# A nanobody against the sheet of a bacterial KTSC domain

The surface covered by this nanobody is a patch of β-sheet, with part of a neighbouring helix, on a bacterial KTSC domain-containing protein. It offers aromatic and aliphatic side chains, several acidic groups, and a strand whose backbone is available for hydrogen bonding.

Target sequence: MSEHQQSTEEIKKVDHYLDSGFKIKYVYENLSGMFVEFARQEEVVLLQILTADARKYFSAKLQEQTLLQ

Starting nanobody (VHH): QVQLVETGGGLVQPGGSLRLSCTASGFTISNSVMRWVRQAPGKGLEWLSGIIVEGGITTYADSVKGRFTISRDNAKNTLYLQMNSLQPDDTAVYFCAALLIIDILSPNAQLARRYWGQGTQVTVSS

All structures and binding outcomes here are in silico predictions, with designs compared by a model's score for the interface. Residues are numbered sequentially along each chain, not by an antibody scheme, and belong to the binder unless assigned to the target.

In the starting model, CDR3 runs alongside the target like an extra strand: N108, Q110, A112 and R114 pair through their backbones with target Q48, L46, V44 and E42, respectively. CDR2 and framework W47 cover target Y26, Y28, N30 and F35, while R35 in CDR1 forms a salt bridge with target E37. Each variant is built from, and compared with, the best design so far, called the incumbent.

## 1. L111I and R114K

In CDR3, L111 grazes target V44 and V45, and R114 pairs with the backbone of target E42. The variant underperforms in silico and is dropped. It yields no reliable pose, so contacts cannot explain the cost of these conservative swaps.

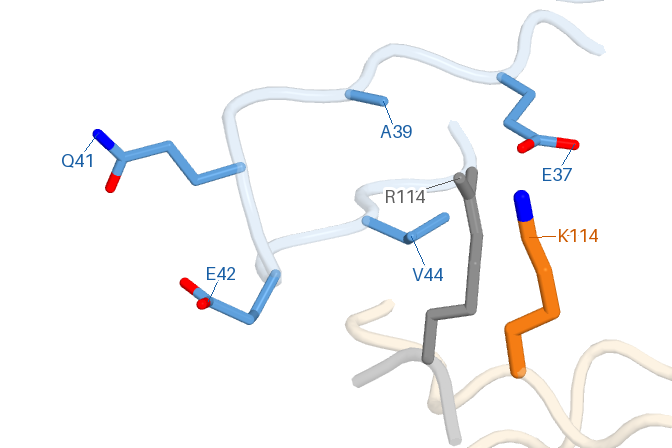
R114K, with the old side chain gray, the new one orange, and target residues including E37, E42 and V44 blue. These views use one predicted model apiece and draw its polar contacts as dashes; a bond that most other predictions lack is treated as absent in the text.

## 2. R35H, I52Q, E54L and A109S

R35 bridges to target E37, CDR2 residues I52 and E54 rest on target Y28 and F35, and A109 in CDR3 brushes target Y17, L46 and L47. This combination is inferior by the score, and the starting design stays. The model cannot place it with confidence. Losing the salt bridge or making position 52 polar could be responsible.

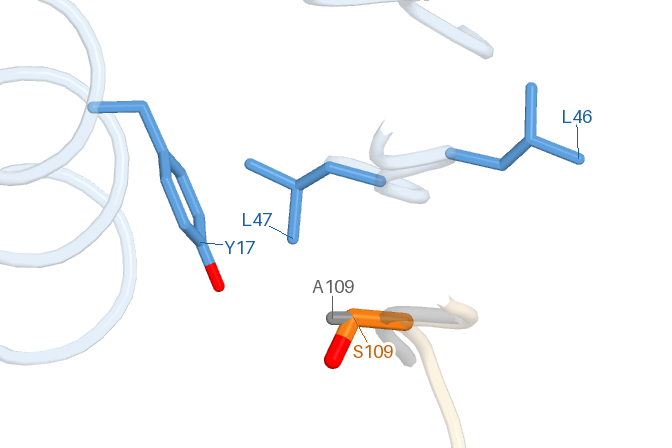
A109S beside target Y17, L46 and L47.

## 3. I57Q and A112L

I57 in CDR2 lies against target N30, while A112 in CDR3 holds target V44 through backbone alone. The modelled interface improves, and both swaps enter the incumbent.

L112 keeps the backbone bond and adds packing against target V44, whereas Q57 has no steady contact. E54 leaves target F35, and N108 loses some hydrogen bonding to target K13 and Q48. The likeliest gain is leucine covering nonpolar surface that alanine cannot reach, although neither swap is tested alone.

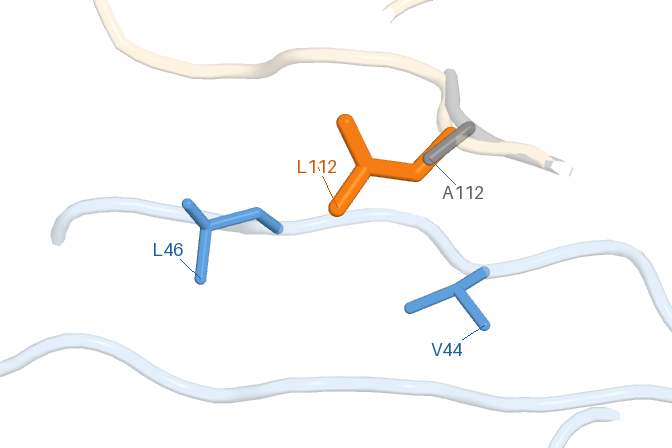
A112L beside target V44 and L46.

## 4. T59N, L111G, R113K and R114D

T59 in CDR2 hydrogen-bonds to target Y26, and L111 skims target V44 and V45. R113 leans on target E42, while R114 now makes a salt bridge and a backbone bond to that glutamate and also bonds to the backbone of target Q41. The modelled interface deteriorates sharply, and the swaps are discarded. No dependable pose emerges; glycine may loosen the pairing strand, among other possible causes.

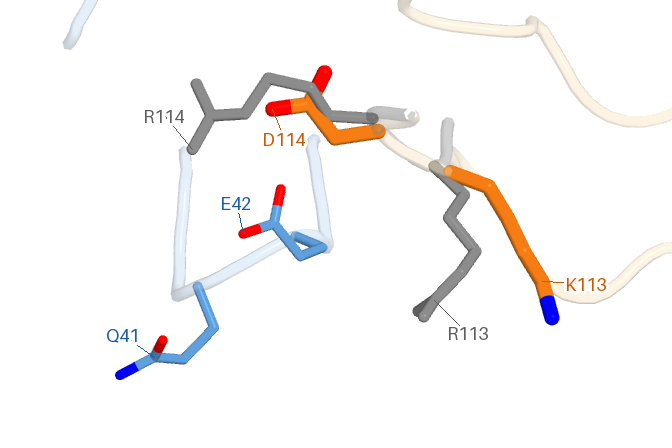
R114D and R113K near target Q41 and E42, with the variant laid onto the earlier design's pose.

## 5. I52R, L99F, L105I and P107I

I52 contacts target Y28. In CDR3, L99 and L105 meet target V44 and V45, and P107 has no steady partner. By the score the variant is far inferior, leaving the incumbent in place. Its position on the target is uncertain, but a new charge and reshaped side chains at nonpolar contacts could plausibly spoil the fit.

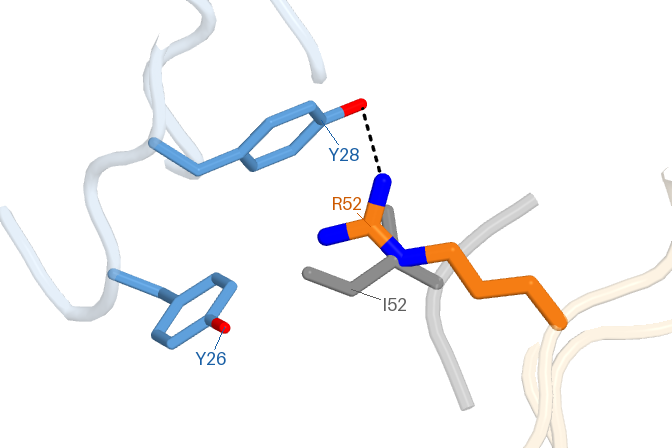
I52R beside target Y26 and Y28.

## 6. E54S, Q110F, L111R and R113E

E54 now hydrogen-bonds to target S32, Q110 pairs with target L46, L111 lightly touches target V44 and V45, and R113 rests on target E42. The variant underperforms in silico and is not kept.

F110 adds packing on target L46, R111 forms a salt bridge with target E43, and S54 only grazes target N30. However, E113 has no steady contact, L99 leaves target V44, and R114 loses its hydrogen bonds to the target backbone. These losses may outweigh the additions.

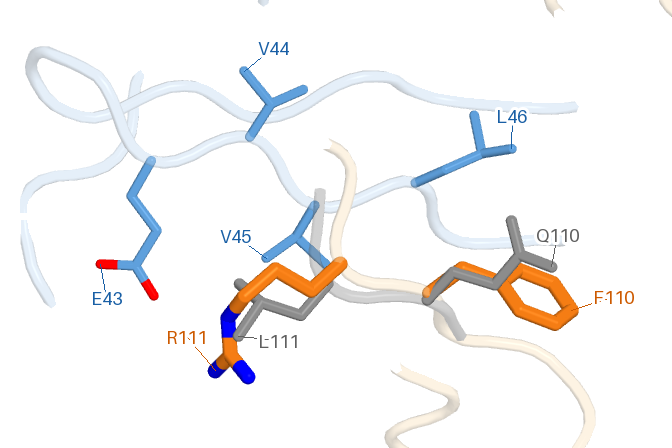
Q110F and L111R along target E43, V44, V45 and L46.

## 7. L99I, Q110Y, L112H and R114Y

L99 and L112 both press on target V44, Q110 pairs with target L46, and R114 engages target Q41 and E42. A large deterioration of the modelled interface follows, so the incumbent stands. With no trustworthy pose, the loss of both leucines around target V44 is only a candidate explanation.

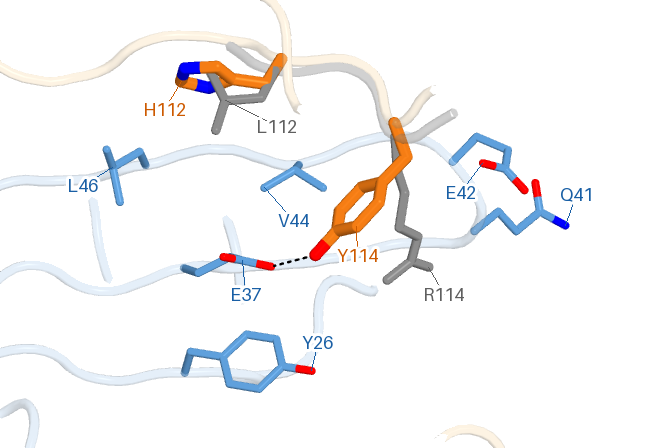
R114Y and L112H with target residues including E37, E42, V44 and L46.

## 8. L99H, L105W, N108R and R114K

L99 and L105 cover target V44 and V45, N108 pairs with and lies against target Q48, and R114 holds target Q41 and E42. The variant underperforms heavily in silico and is set aside. The model settles on no clear arrangement. Polarity at position 99, or added bulk at 105 and 108, might keep CDR3 from seating.

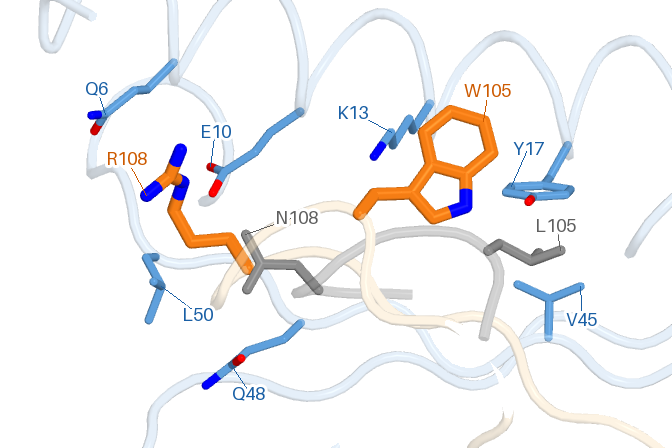
N108R and L105W with target residues including K13, Y17, V45 and Q48.

## 9. E54L, L99V, N108L and L112I

E54 bonds to target S32, N108 pairs with target Q48, and the two leucines share target V44. The result is much inferior by the score, and nothing carries forward. No pose is convincing. Valine may be too short at position 99, and leucine lacks the amide that may help N108 shape the loop.

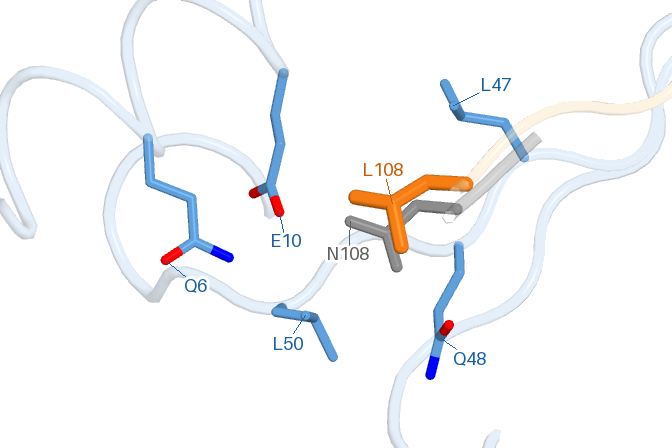
N108L near target L47, Q48 and L50.

## 10. L99V, N108L, L111Y and L112F

These swaps all lie in CDR3, where L99, L112 and, marginally, L111 touch target V44, and N108 meets target Q48. The modelled interface deteriorates greatly, and the incumbent is retained. The pose is again unresolved. Sharing L99V and N108L with variant 9 casts suspicion on that pair without separating their effects.

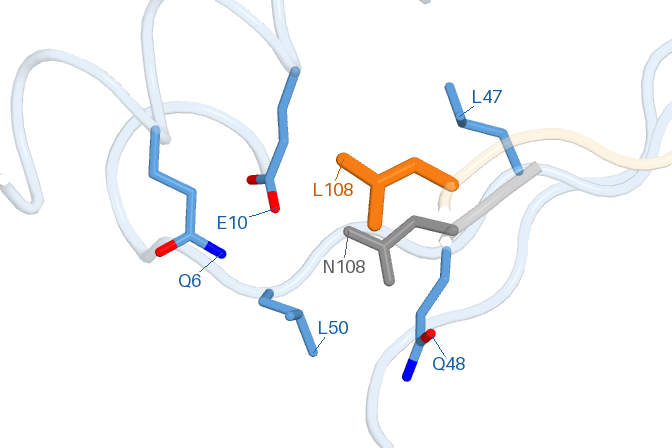
N108L amid target Q6, E10, L47, Q48 and L50.

## 11. I29F, S106G, R113E and R114E

I29 in CDR1 has no steady contact, S106 in CDR3 hydrogen-bonds to K13 of the target helix, and both arginines engage target E42. This variant is far inferior by the score and is dropped. It cannot be placed reliably. Charge reversal beside a glutamate, a looser loop and altered CDR1 packing are all possible contributors.

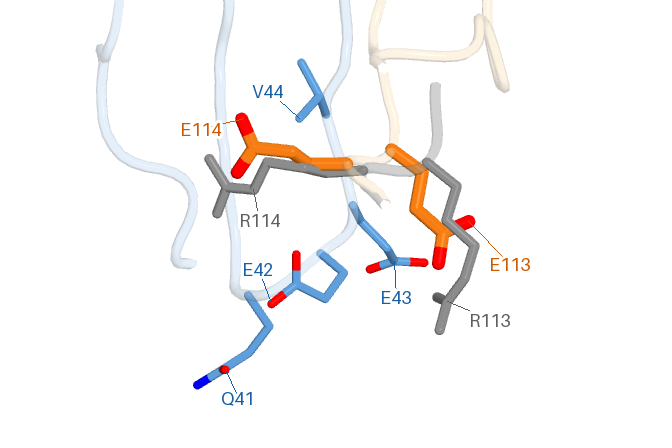
R114E and R113E near target Q41, E42, E43 and V44, with the variant laid onto the earlier design's pose.

## 12. A109V and L112I

A109 just reaches target L46 and L47, while L112 both pairs with and packs against target V44. The pair underperforms in silico, so neither swap is kept.

V109 meets target K13 and Y17, I112 adds target L46, and N108 regains its earlier hydrogen bonds. Meanwhile L99 and L105 lose target V44 and V45. The β-branched replacements may gain local contacts at the expense of packing elsewhere in the loop.

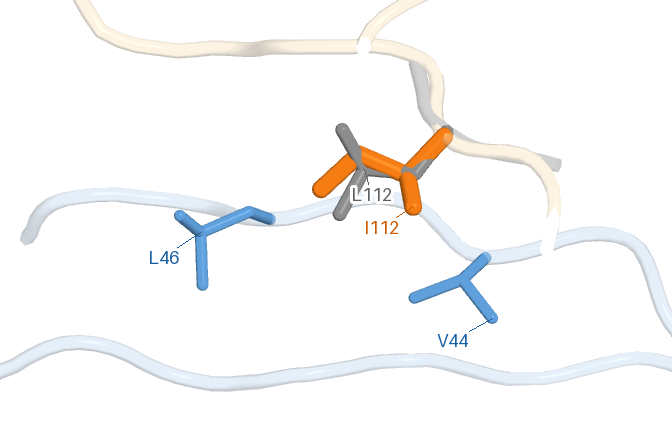
L112I beside target V44 and L46.

## 13. E54S, L100V, L111I and R113K

E54 bonds to target S32, L100 in CDR3 lacks a steady partner, L111 brushes target V44 and V45, and R113 lies on target E42. The modelled interface deteriorates, and the incumbent remains.

S54 reaches target F35, while V100 and I111 add nothing. K113 scarcely meets target E42, framework W116 loses its hydrogen bond to that residue, and R114 and L105 release target Q41 and V45, respectively. Small changes seem to unsettle CDR3 beyond the swapped positions.

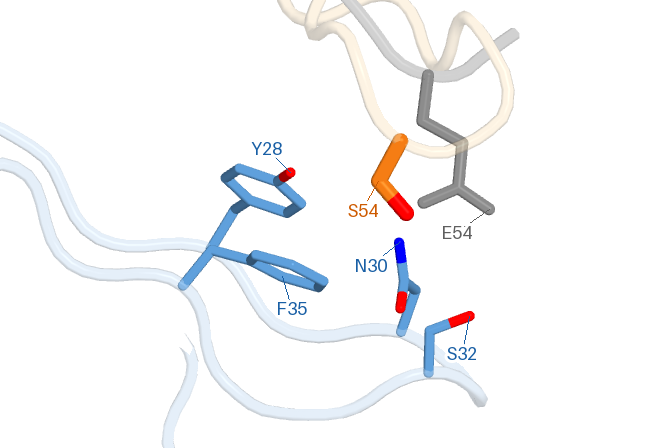
E54S among target Y28, N30, S32 and F35.

## 14. E54Q, N108L, Q110M and L111V

E54 contacts target S32, N108 and Q110 pair with target Q48 and L46, and L111 grazes target V44 and V45. In silico the variant underperforms by a wide margin and is discarded. It has no well-defined pose. N108L now accompanies a large loss with L99 intact, which strengthens the inference that the asparagine matters.

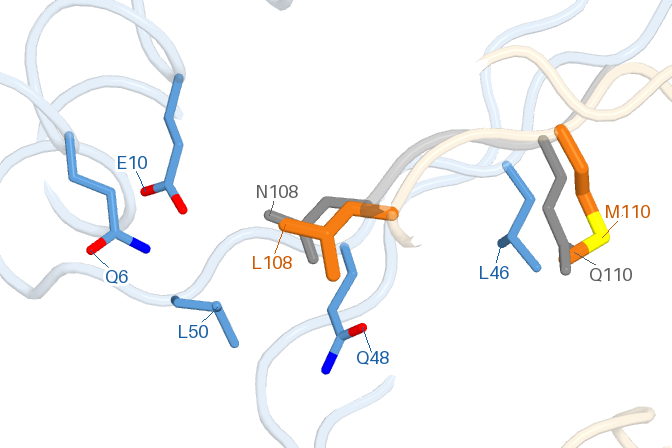
N108L and Q110M near target L46, Q48 and L50.

## 15. E54H and R114Y

E54 bonds to target S32, and R114 makes its polar contacts with target Q41 and E42. The variant is about level by the score and does not replace the incumbent.

H54 packs against target F35 and makes a backbone hydrogen bond to target N30. Y114 trades the arginine's contacts for packing on target V44, L112 gains target L46, and W116 loses target E42. New packing apparently offsets the lost bonds, suggesting that this salt bridge is dispensable.

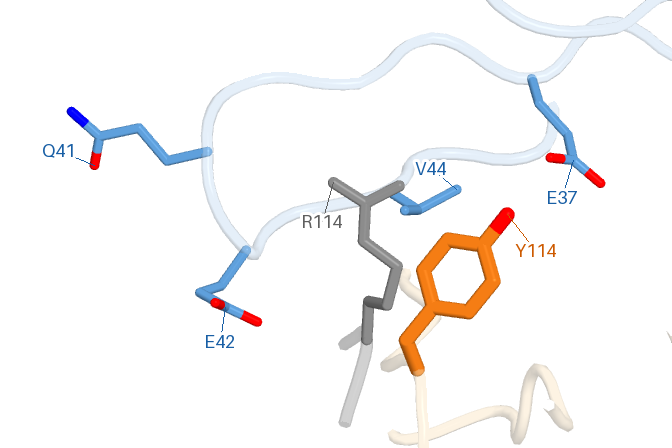
R114Y with target E37, Q41, E42 and V44.

## 16. V53G, E54S, S106G and Q110F

V53 in CDR2 has no steady contact, whereas E54, S106 and Q110 hydrogen-bond to target S32, K13 and L46, respectively. The variant is inferior by the score and is not adopted.

G53, S54 and G106 make no lasting contact, and F110 keeps only the backbone pairing. L112 gains target L46, but R114 loses target Q41 and E42. The glycines may make both loops too flexible.

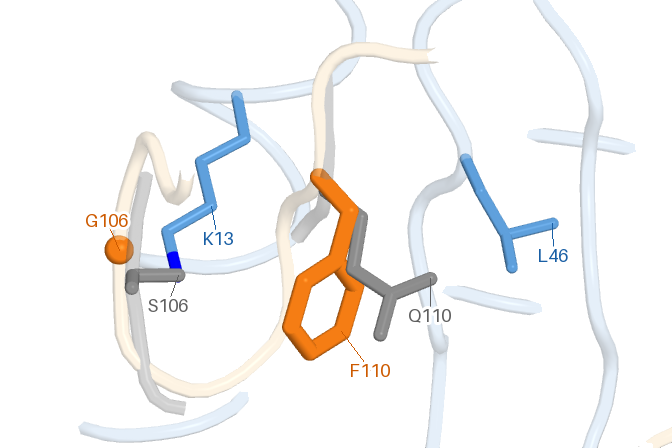
Q110F and S106G with target K13 and L46.

## 17. L100V, Q110F, R113E and R114E

L100 has no steady partner, Q110 pairs with target L46, and the arginines contact target E42. The score is essentially unchanged, so the incumbent stays.

V100 and both glutamates lack steady contacts, and L99 and W116 lose theirs. In possible compensation, F110 packs against target L46, I52 reaches target F35, and N108 recovers bonds to target K13 and Q48. Variant 11 carries the same charge reversals, so they are unlikely to explain its loss alone.

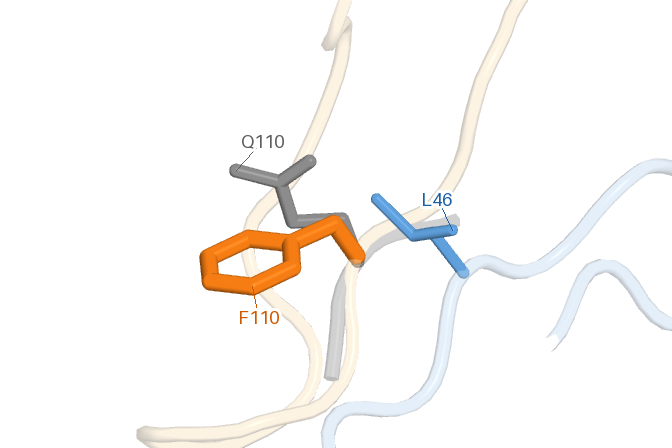
Q110F beside target L46.

## 18. I52V, E54Q, L112Y and R114E

I52 rests on target Y28, E54 bonds to target S32, L112 covers target V44, and R114 engages target Q41 and E42. The variant outperforms the incumbent in silico, and all four swaps carry forward.

Y112 and E114 keep their backbone pairing and pack against target L46 and V44, respectively, although E114 sits near the like charge of target E37. V52 only brushes target Y28 and N30, Q54 has no steady contact, and W116 loses target E42. W47 and T59 gain target Y28, and T59 also meets target N30. Broader packing may outweigh the poorer electrostatics, but no single swap can be credited.

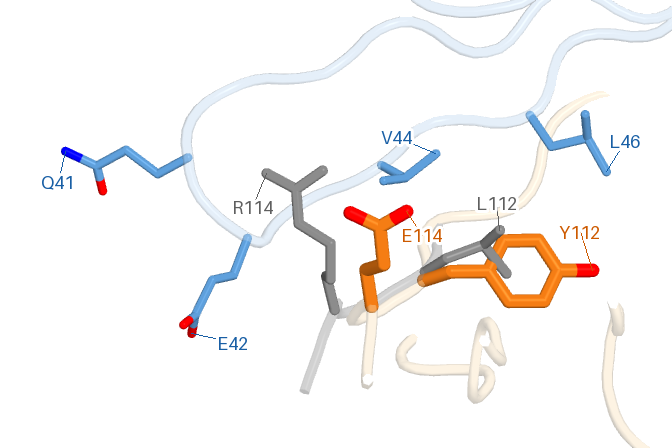
R114E and L112Y along target Q41, E42, V44 and L46.

## 19. V52I, Q57I, Q110Y and Y112L

In the current incumbent, V52 skims target Y28 and N30, and Q57 hydrogen-bonds to target N30 and S32. Q110 pairs with target L46, against which Y112 also packs. The variant is far superior by the score and becomes the incumbent.

The pose shifts. I52 now contacts target Y28, F35 and L46, and I57 spans target Y28, E29, N30 and F35. With their backbone bonds intact, Y110 lies on target L46 and L112 on target V44 and L46. V33 gains target Y28, N108 packs against target Q48, and the P107 backbone replaces S106 at target K13, while W47 and T59 release target Y28 and N30, respectively.

The likely benefit is a continuous nonpolar patch shared by CDR2 and CDR3. Three swaps restore earlier residues and Q110Y also appears in variant 7, so the gain seems to depend on the combination.

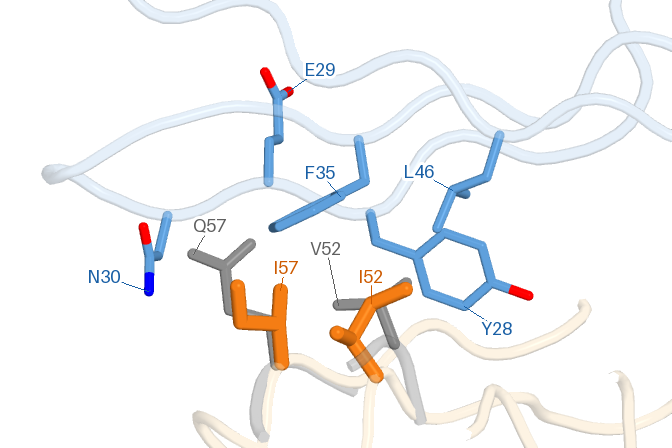
Q57I and V52I among target Y28, E29, N30, F35 and L46, with the old binder laid onto the new pose.

## What the target wants from a binder

Variant 19 is the best design overall, with a confidently predicted interface that is far superior to the start by the score. Its net changes are E54Q, Q110Y, A112L and R114E.

Final sequence: QVQLVETGGGLVQPGGSLRLSCTASGFTISNSVMRWVRQAPGKGLEWLSGIIVQGGITTYADSVKGRFTISRDNAKNTLYLQMNSLQPDDTAVYFCAALLIIDILSPNAYLLREYWGQGTQVTVSS

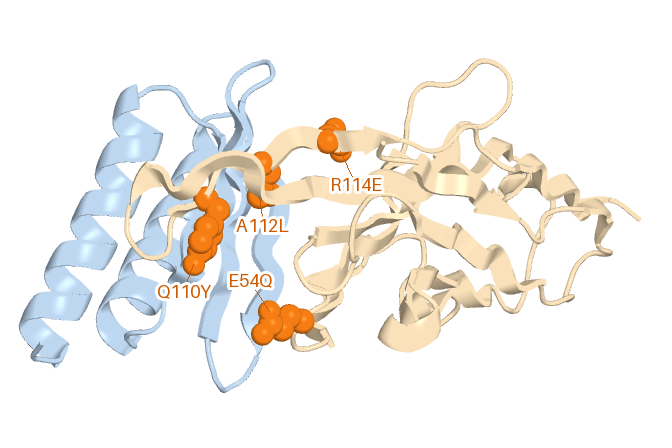
The final complex, with the target pale blue, the binder pale orange, and side chains that differ from the start as orange spheres.

The predictions favor a CDR3 whose positions 108, 110 and 112 pair with the backbone of target Q48, L46 and V44, and whose side chains cover that same strand. The preferred combination is asparagine at 108, tyrosine at 110 and leucine at 112. It is supported by leucines at 99 and 105 over target V44 and V45, and by a small alanine at 109 against target Y17.

Across the sheet, the predictions favor isoleucines at 52 and 57 on target Y28 and F35, flanked by V33, W47 and T59, with R35 bridging to target E37. Positions 54 and 114 are more permissive, and a positive charge facing target E42 is not required.

Replacing L99 or N108 is best avoided: every variant that does so is far inferior by the score, although each carries other swaps too. New loop glycines likewise appear only in variants that underperform. Added contacts seem most useful when the strand pairing and the existing leucine packing survive alongside them.